Reshaping a nanobody against ribosomal protein bS6

The target is small ribosomal subunit protein bS6, from the Terrabacteria group.

Target sequence: MHTYELMIISHGSLAEDTVQSVIDRFQKLVGDLGGSVDRVDHWGKREFAYEIDHMREGYYTVLDIQLPGDQLAELERQLHIADEVVRHKAIRPDLRTKKVG

Starting nanobody, numbered sequentially along its chain: QVQLQESGGGLVQPGGSLRLSCAASGFSIYDYFMSWVRQAPGEGREWVSDIIDRFNVMFYADSVKGRFTIARDNVKNTLYLLMDSLKSDDTAVYYCARAATRHSAASMENLAHWGQGTQVTVSS

Predicted complex (target, then binder):
């Protein structure tokens, strides 16, 4: 079981209630994969520094999750194939707070 | 103790370039949403650029997009603002700021720690 911070960028053309449904779907998936969601932070709609998939903006959401380490690949696979998700990134915050060696 | 100290401001001609620095102590800039905000004389504060270093994501205001670049050096724990093609409208005191917690997005109401500012003056 590992702690992750997961950033999800949802398509900027989506309605906000659709974005919420997308995030709810992935929260459920985390649970189905044997994990849990500790925190959801909605950062709102933001413009990209550069164009992503011909989009200039997207909705940013950051989740703090617990997930078995062997399940991250499946979570990321589902994020990658979801049409509503432009980009995602997972990091392990506990490793980063120990300083890079 | 959280501290932010800006430097690198000065007088520059239109079309010129400057690099601002923000030396941070008491926390790692990798972990927090960090911002550059500017204030022209007699004006309110205007957001310029954000970085979420741990996700390698940067944001820019429309007024500076394509001309300014936010950057960082995690070894020196220092945030930078690289400013090119400077215009008179860029004249302001530039502040770096940190979000209140590592979970907070940068917005004016969420920026809790501020530096003292560095003056940038663009004039012929």
């Amino acid at each position: 079981m590992h702690t992750y911070e997961l950033m999800i960028i949802s398509h900027g053309s989506l309605a906000e209630d659709t974005v919420q449904s997308v995030i709810d779907r992935f929260q459920k998936l985390v649970g189905d994969l044997g994990g849990s969601v500790d925190r959801v932070d909605h950062w709102g709609k933001r413009e990209f520094a550069y164009e992503i998939d011909h989009m200039r903006e997207g909705y940013y959401t950051v989740l703090d999750i617990q997930l078995p380490g062997d399940q991250l690949a499946e979570l990321e696979r589902q994020l990658h194939i979801a049409d509503e998700v432009v980009r995602h990134k997972a990091i392990r915050p506990d490793l980063r707070t120990k300083k890079v060696g | 103790q959280v501290q932010l100290q800006e430097s690198g401001g000065g007088l520059v001609q239109p079309g010129g370039s400057l690099r601002l620095s923000c030396a941070a102590s008491g926390f790692s800039i990798y972990d927090y949403f960090m911002s550059w905000v500017r204030q022209a004389p007699g004006e309110g504060r205007e957001w310029v650029s954000d970085i979420i270093d741990r996700f390698n994501v940067m944001f820019y205001a429309d007024s500076v997009k394509g001309r300014f670049t936010i950057a960082r050096d995690n070894v020196k724990n220092t945030l930078y603002l690289l400013m090119d093609s400077l215009k008179s409208d860029d004249t302001a005191v530039y502040y770096c700021a940190r979000a209140a917690t590592r979970h907070s997005a940068a917005s004016m109401e969420n920026l809790a720690h501020w530096g003292q500012g560095t003056q940038v003056t663009v004039s012929s």

Every structure and binding outcome here is a computer model's prediction about the interface, not a measurement.

Round 1: what do the nanobody mutations F33->V in CDR1 and A105->P in CDR3 do?

Result: a predicted gain, and both enter the running best. Valine keeps phenylalanine's contact with target W43 but lets go of target R46. Proline sits against W43 as alanine did and may stiffen the loop, though either mutation could be responsible.

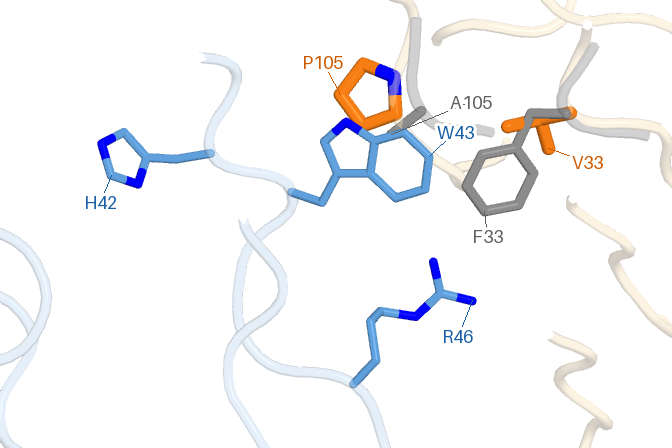
F33->V and A105->P beside target H42, W43 and R46, with old side chains gray, new ones orange and target residues blue. Dashes in these pictures mark polar contacts in a single prediction; the discussion ignores those that don't recur across predictions.

Round 2: how does R102->K in CDR3 fare?

Result: the predicted loss is large. Arginine forms a salt bridge with target E5, whereas the lysine variant cannot be placed reliably. Positive charge alone seems insufficient, so arginine's reach or forked tip may matter.

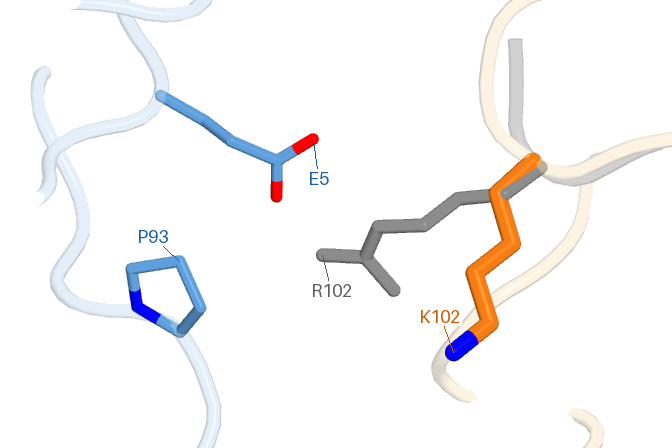
R102->K, overlaid on the earlier pose, near target E5 and P93.

Round 3: what about I52->D with M58->A, both in CDR2?

Result: a large predicted loss, with no trustworthy binding pose. Binder I52 rests on target W43, while M58 only grazes target A49. Placing a charge against tryptophan is a plausible cause, but the pair does not isolate it.

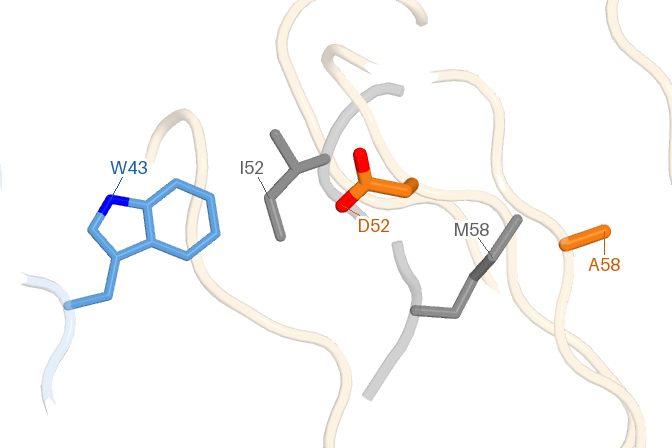
I52->D and M58->A, shown with target W43.

Round 4: what happens with F59->W in CDR2?

Result: tryptophan brings a predicted gain and is carried forward. It keeps phenylalanine's packing against target R46 and Y60 and also reaches target W43, so the larger ring probably covers more surface.

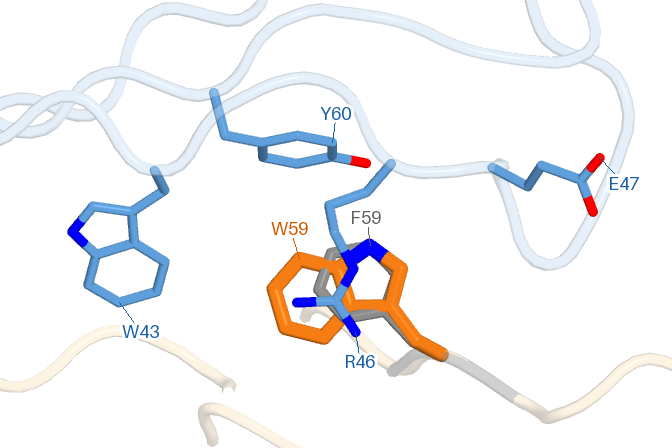
F59->W among target W43, R46, E47 and Y60.

Round 5: how does R54->F in CDR2 compare?

Result: it gives a large predicted loss and leaves the pose uncertain. Arginine lies against target E5 and I91 and pairs with E5's charge. Phenylalanine cannot make that salt bridge, which may contribute.

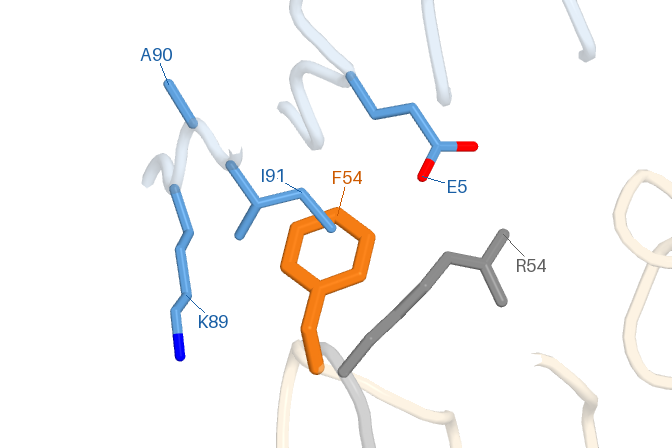
R54->F, overlaid on the earlier pose, near target E5, K89 and I91.

Round 6: what if R54->W is combined with H103->R in CDR3?

Result: another large predicted loss. Tryptophan cannot replace the salt bridge to target E5 either, and the histidine that leans on target R39 is gone too. Without a dependable pose, the new contacts are unknown.

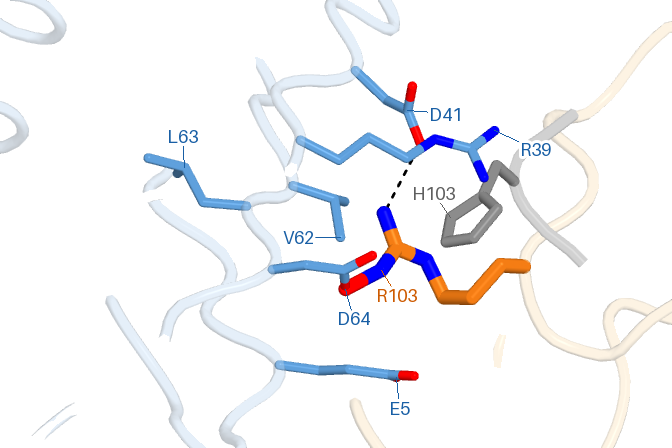
H103->R near target E5, R39, D41 and D64.

Round 7: what comes of A106->P and S107->G in CDR3?

Result: the pair joins the running best with a predicted gain. Alanine offered a backbone hydrogen bond to target R46, while proline packs against both target W43 and R46. Position 107 has no stable contact either way, though glycine may help the loop bend. Elsewhere, binder V57 picks up target M7, and binder V33 and W59 lose target W43.

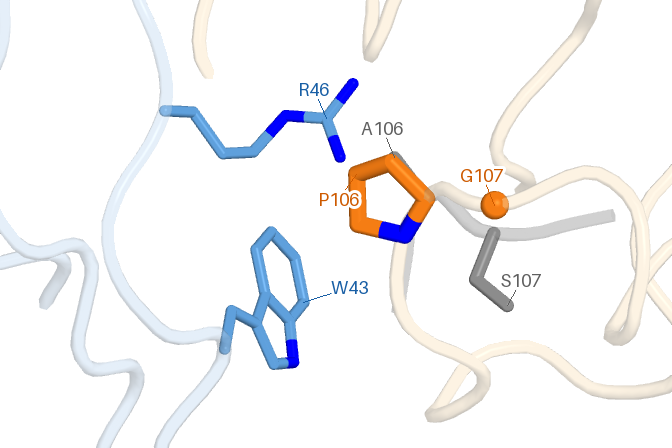
A106->P and S107->G beside target W43 and R46.

Round 8: what does F55->S do in CDR2?

Result: a large predicted loss follows, and the pose becomes unreliable. Phenylalanine touches target E5, M7, V62, K89 and I91, a partly hydrophobic patch on the strands. Small, polar serine probably leaves it uncovered.

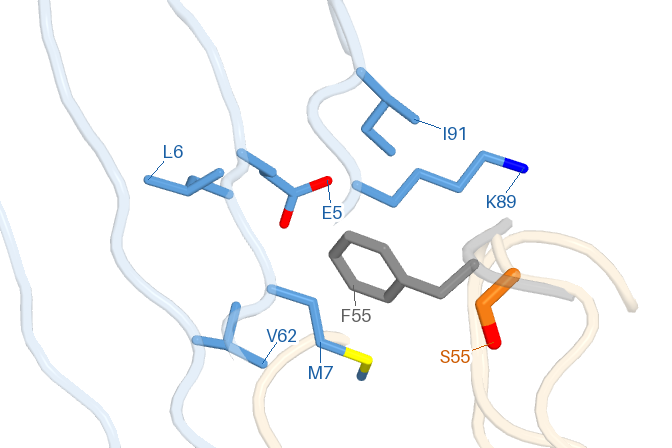
F55->S, overlaid on the earlier pose, near target M7, V62 and I91.

Round 9: how about R54->I with H103->R?

Result: the predicted loss is again large. Isoleucine still touches target I91, but binder positions 54 and 102 both lose their salt bridges to target E5. Binder R103 forms new ones with target D41 and D64, yet sits near the positive target R39. The new pairings apparently cannot offset the costs.

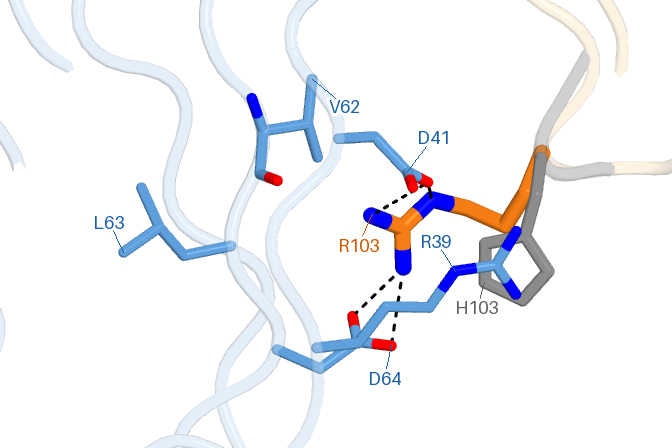
H103->R among target R39, D41, V62 and D64.

Round 10: what follows from F55->M with W59->Q?

Result: a large predicted loss. Methionine retains target E5 and M7 but misses V62, K89 and I91. Glutamine merely brushes target R46 and E47, where tryptophan packed against R46 and Y60. Thinner packing at both sites is a likely explanation.

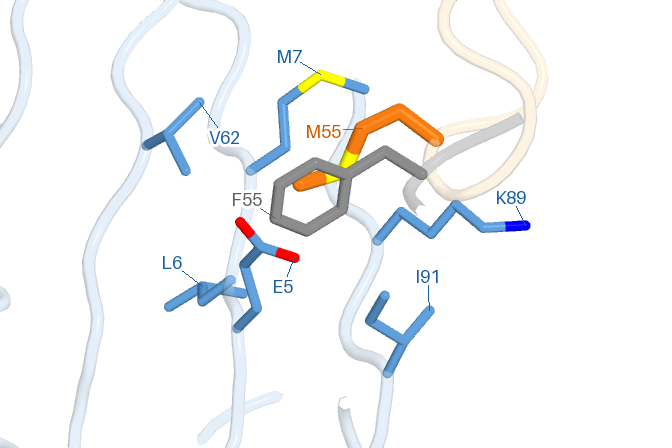
F55->M beside target E5, M7, V62, K89 and I91.

Round 11: how do S28->W in CDR1 and H103->Y fare?

Result: together they produce a large predicted loss. Position 28 goes from skimming target R96 to no consistent contact. Tyrosine gives up histidine's hydrogen bond and packing with target R39 for glancing contacts, perhaps because it is too bulky. Binder V57 also loses target Y60.

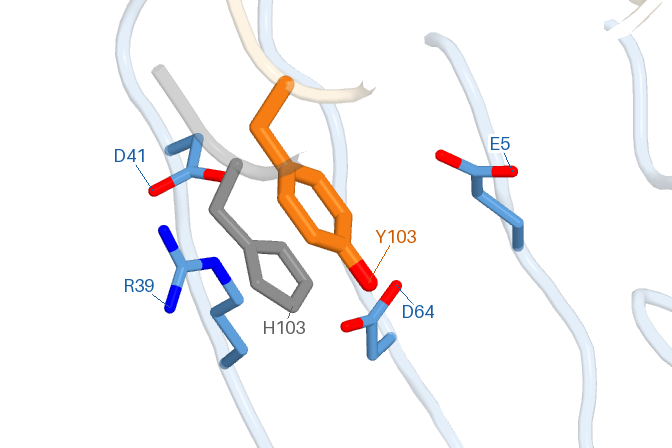
H103->Y near target E5, R39, D41 and D64.

Round 12: what if S28->W is paired with W59->Q?

Result: a predicted loss. Binder W28 now reaches target V100, but Q59 only skims target R46, Y60 and their neighbors, again suggesting that a ring suits this site. Binder K65 also ends up near the similarly charged target R56.

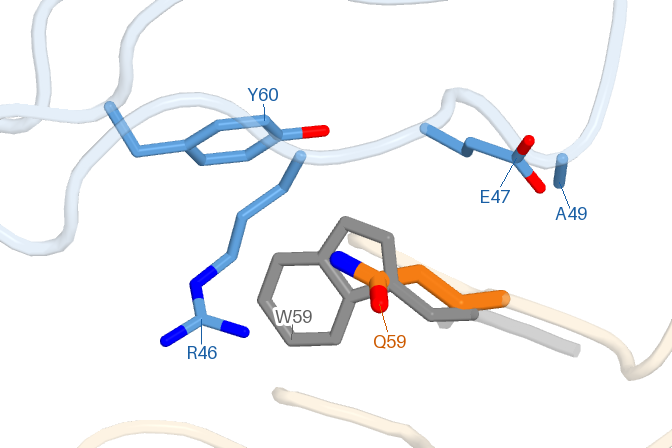
W59->Q among target R46, E47, A49 and Y60.

Round 13: what is the effect of V57->Y in CDR2?

Result: the swap yields a predicted loss. Tyrosine keeps target M7 but trades target Y60 for I9. Compact valine may fit better between M7 and Y60.

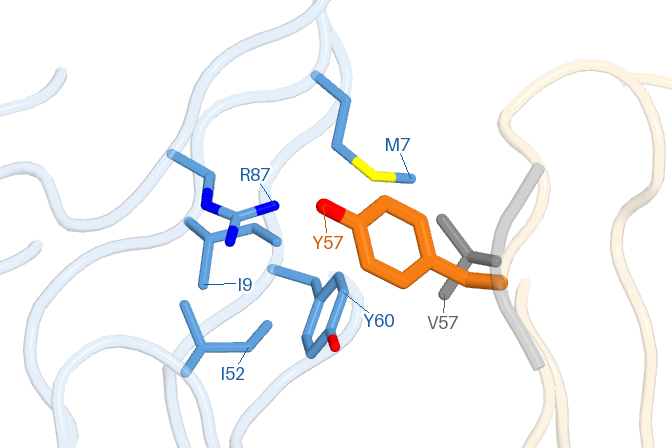
V57->Y beside target M7, I9 and Y60.

Round 14: how does R54->K with H103->W compare?

Result: a large predicted loss, which the contacts do not readily explain. Lysine preserves the salt bridge to target E5 and packing on I91, adding a backbone hydrogen bond to target K89. Tryptophan stays against target R39 but hydrogen bonds to target D64 instead.

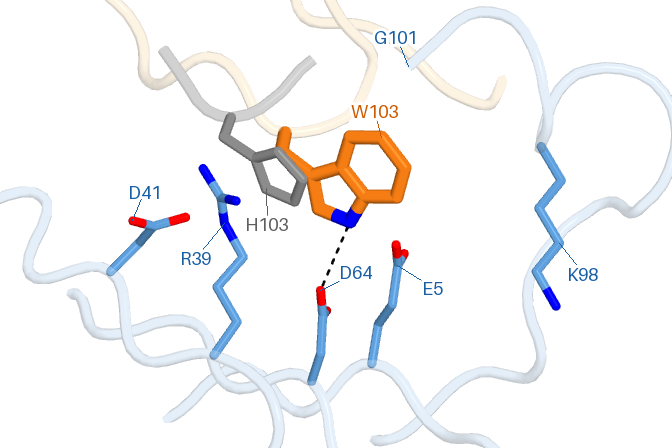
H103->W near target E5, R39, D41 and D64.

Round 15: what about D50->R in CDR2 with G107->L in CDR3?

Result: this is a predicted loss. Aspartate's salt bridge with target R46 gives way to two neighboring positive charges. Leucine adds packing on R46, but repulsion plausibly outweighs it, and losing glycine's flexibility may also hurt.

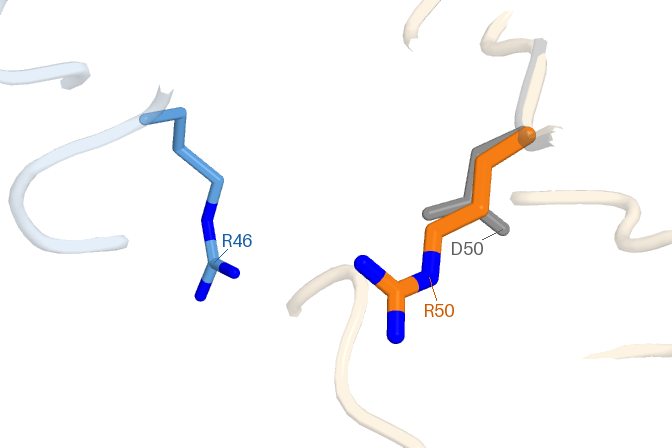
D50->R beside target R46.

Round 16: what happens when F55->M meets H103->W?

Result: the predicted loss is large, and the nanobody shifts on the target. Methionine holds target E5, M7 and I91 but loses V62 and K89, while tryptophan touches target R39 without histidine's hydrogen bond. Either change could spoil the fit.

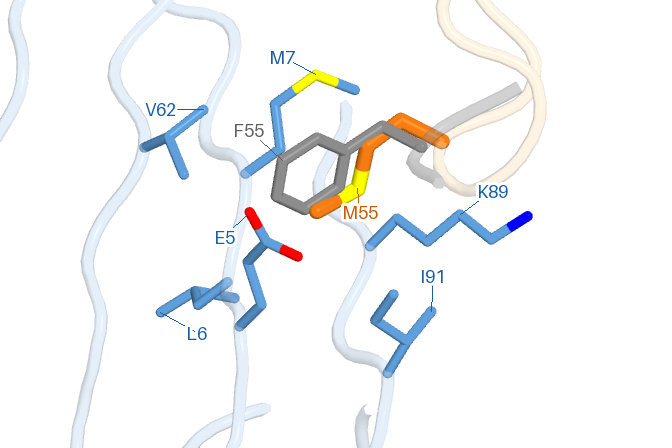
F55->M among target E5, M7, V62, K89 and I91.

Round 17: how do W59->F in CDR2 and T101->S in CDR3 fare?

Result: a predicted gain, and both are kept. Either ring at 59 packs against target R46 and Y60, and neither residue at 101 makes a lasting contact, so the contacts leave the gain unexplained. Tryptophan's extra contact with target W43 vanished in round 7, which may have removed its advantage.

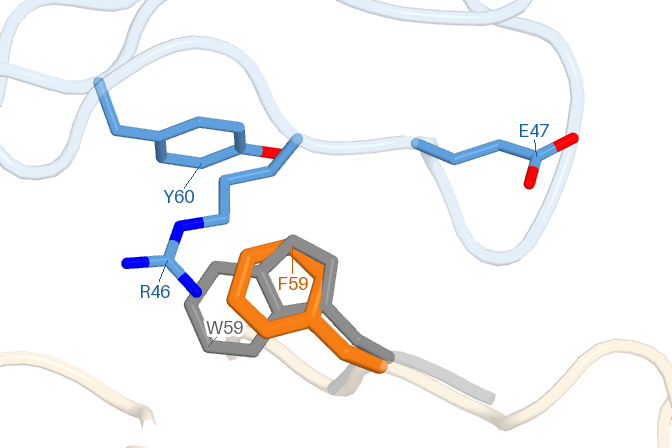
W59->F beside target R46, E47 and Y60.

The best design overall carries F33->V, T101->S, A105->P, A106->P and S107->G, with position 59 back at phenylalanine. It shows a large predicted gain over the start, and its interface is modelled with confidence.

Final sequence: QVQLQESGGGLVQPGGSLRLSCAASGFSIYDYVMSWVRQAPGEGREWVSDIIDRFNVMFYADSVKGRFTIARDNVKNTLYLLMDSLKSDDTAVYYCARAASRHSPPGMENLAHWGQGTQVTVSS

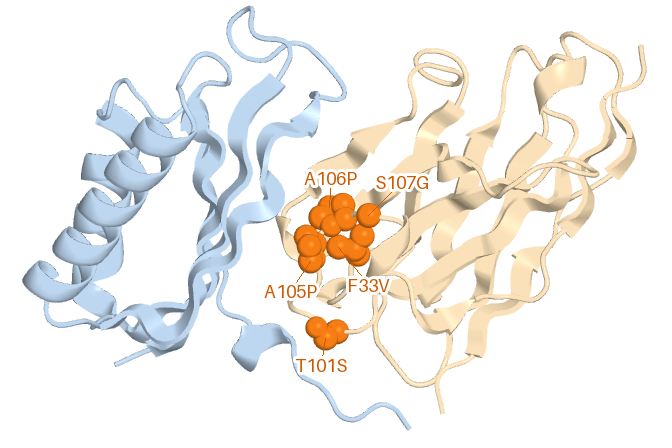
The whole final complex, with the target pale blue, the binder pale orange and side chains that differ from the start as orange spheres.

The predictions favor a binder that covers the target's strands with hydrophobic side chains. That means phenylalanine at 55 over target M7, V62 and I91, compact valine at 57, and an aromatic ring at 59 against target R46 and Y60. Isoleucine at 52 and prolines at 105 and 106 gather around target W43, although the evidence for each comes from paired mutations.

Around that core, they favor arginines at binder positions 54 and 102, both paired with target E5, and histidine at 103, hydrogen bonded to target R39 and D64. Every replacement at 103 comes with a predicted loss, though none is tested alone. The changes to avoid are polar side chains at 52, 55 or 59, a bulky ring at 57, new positive charges beside target R39 or R46, and replacing either arginine, even with lysine.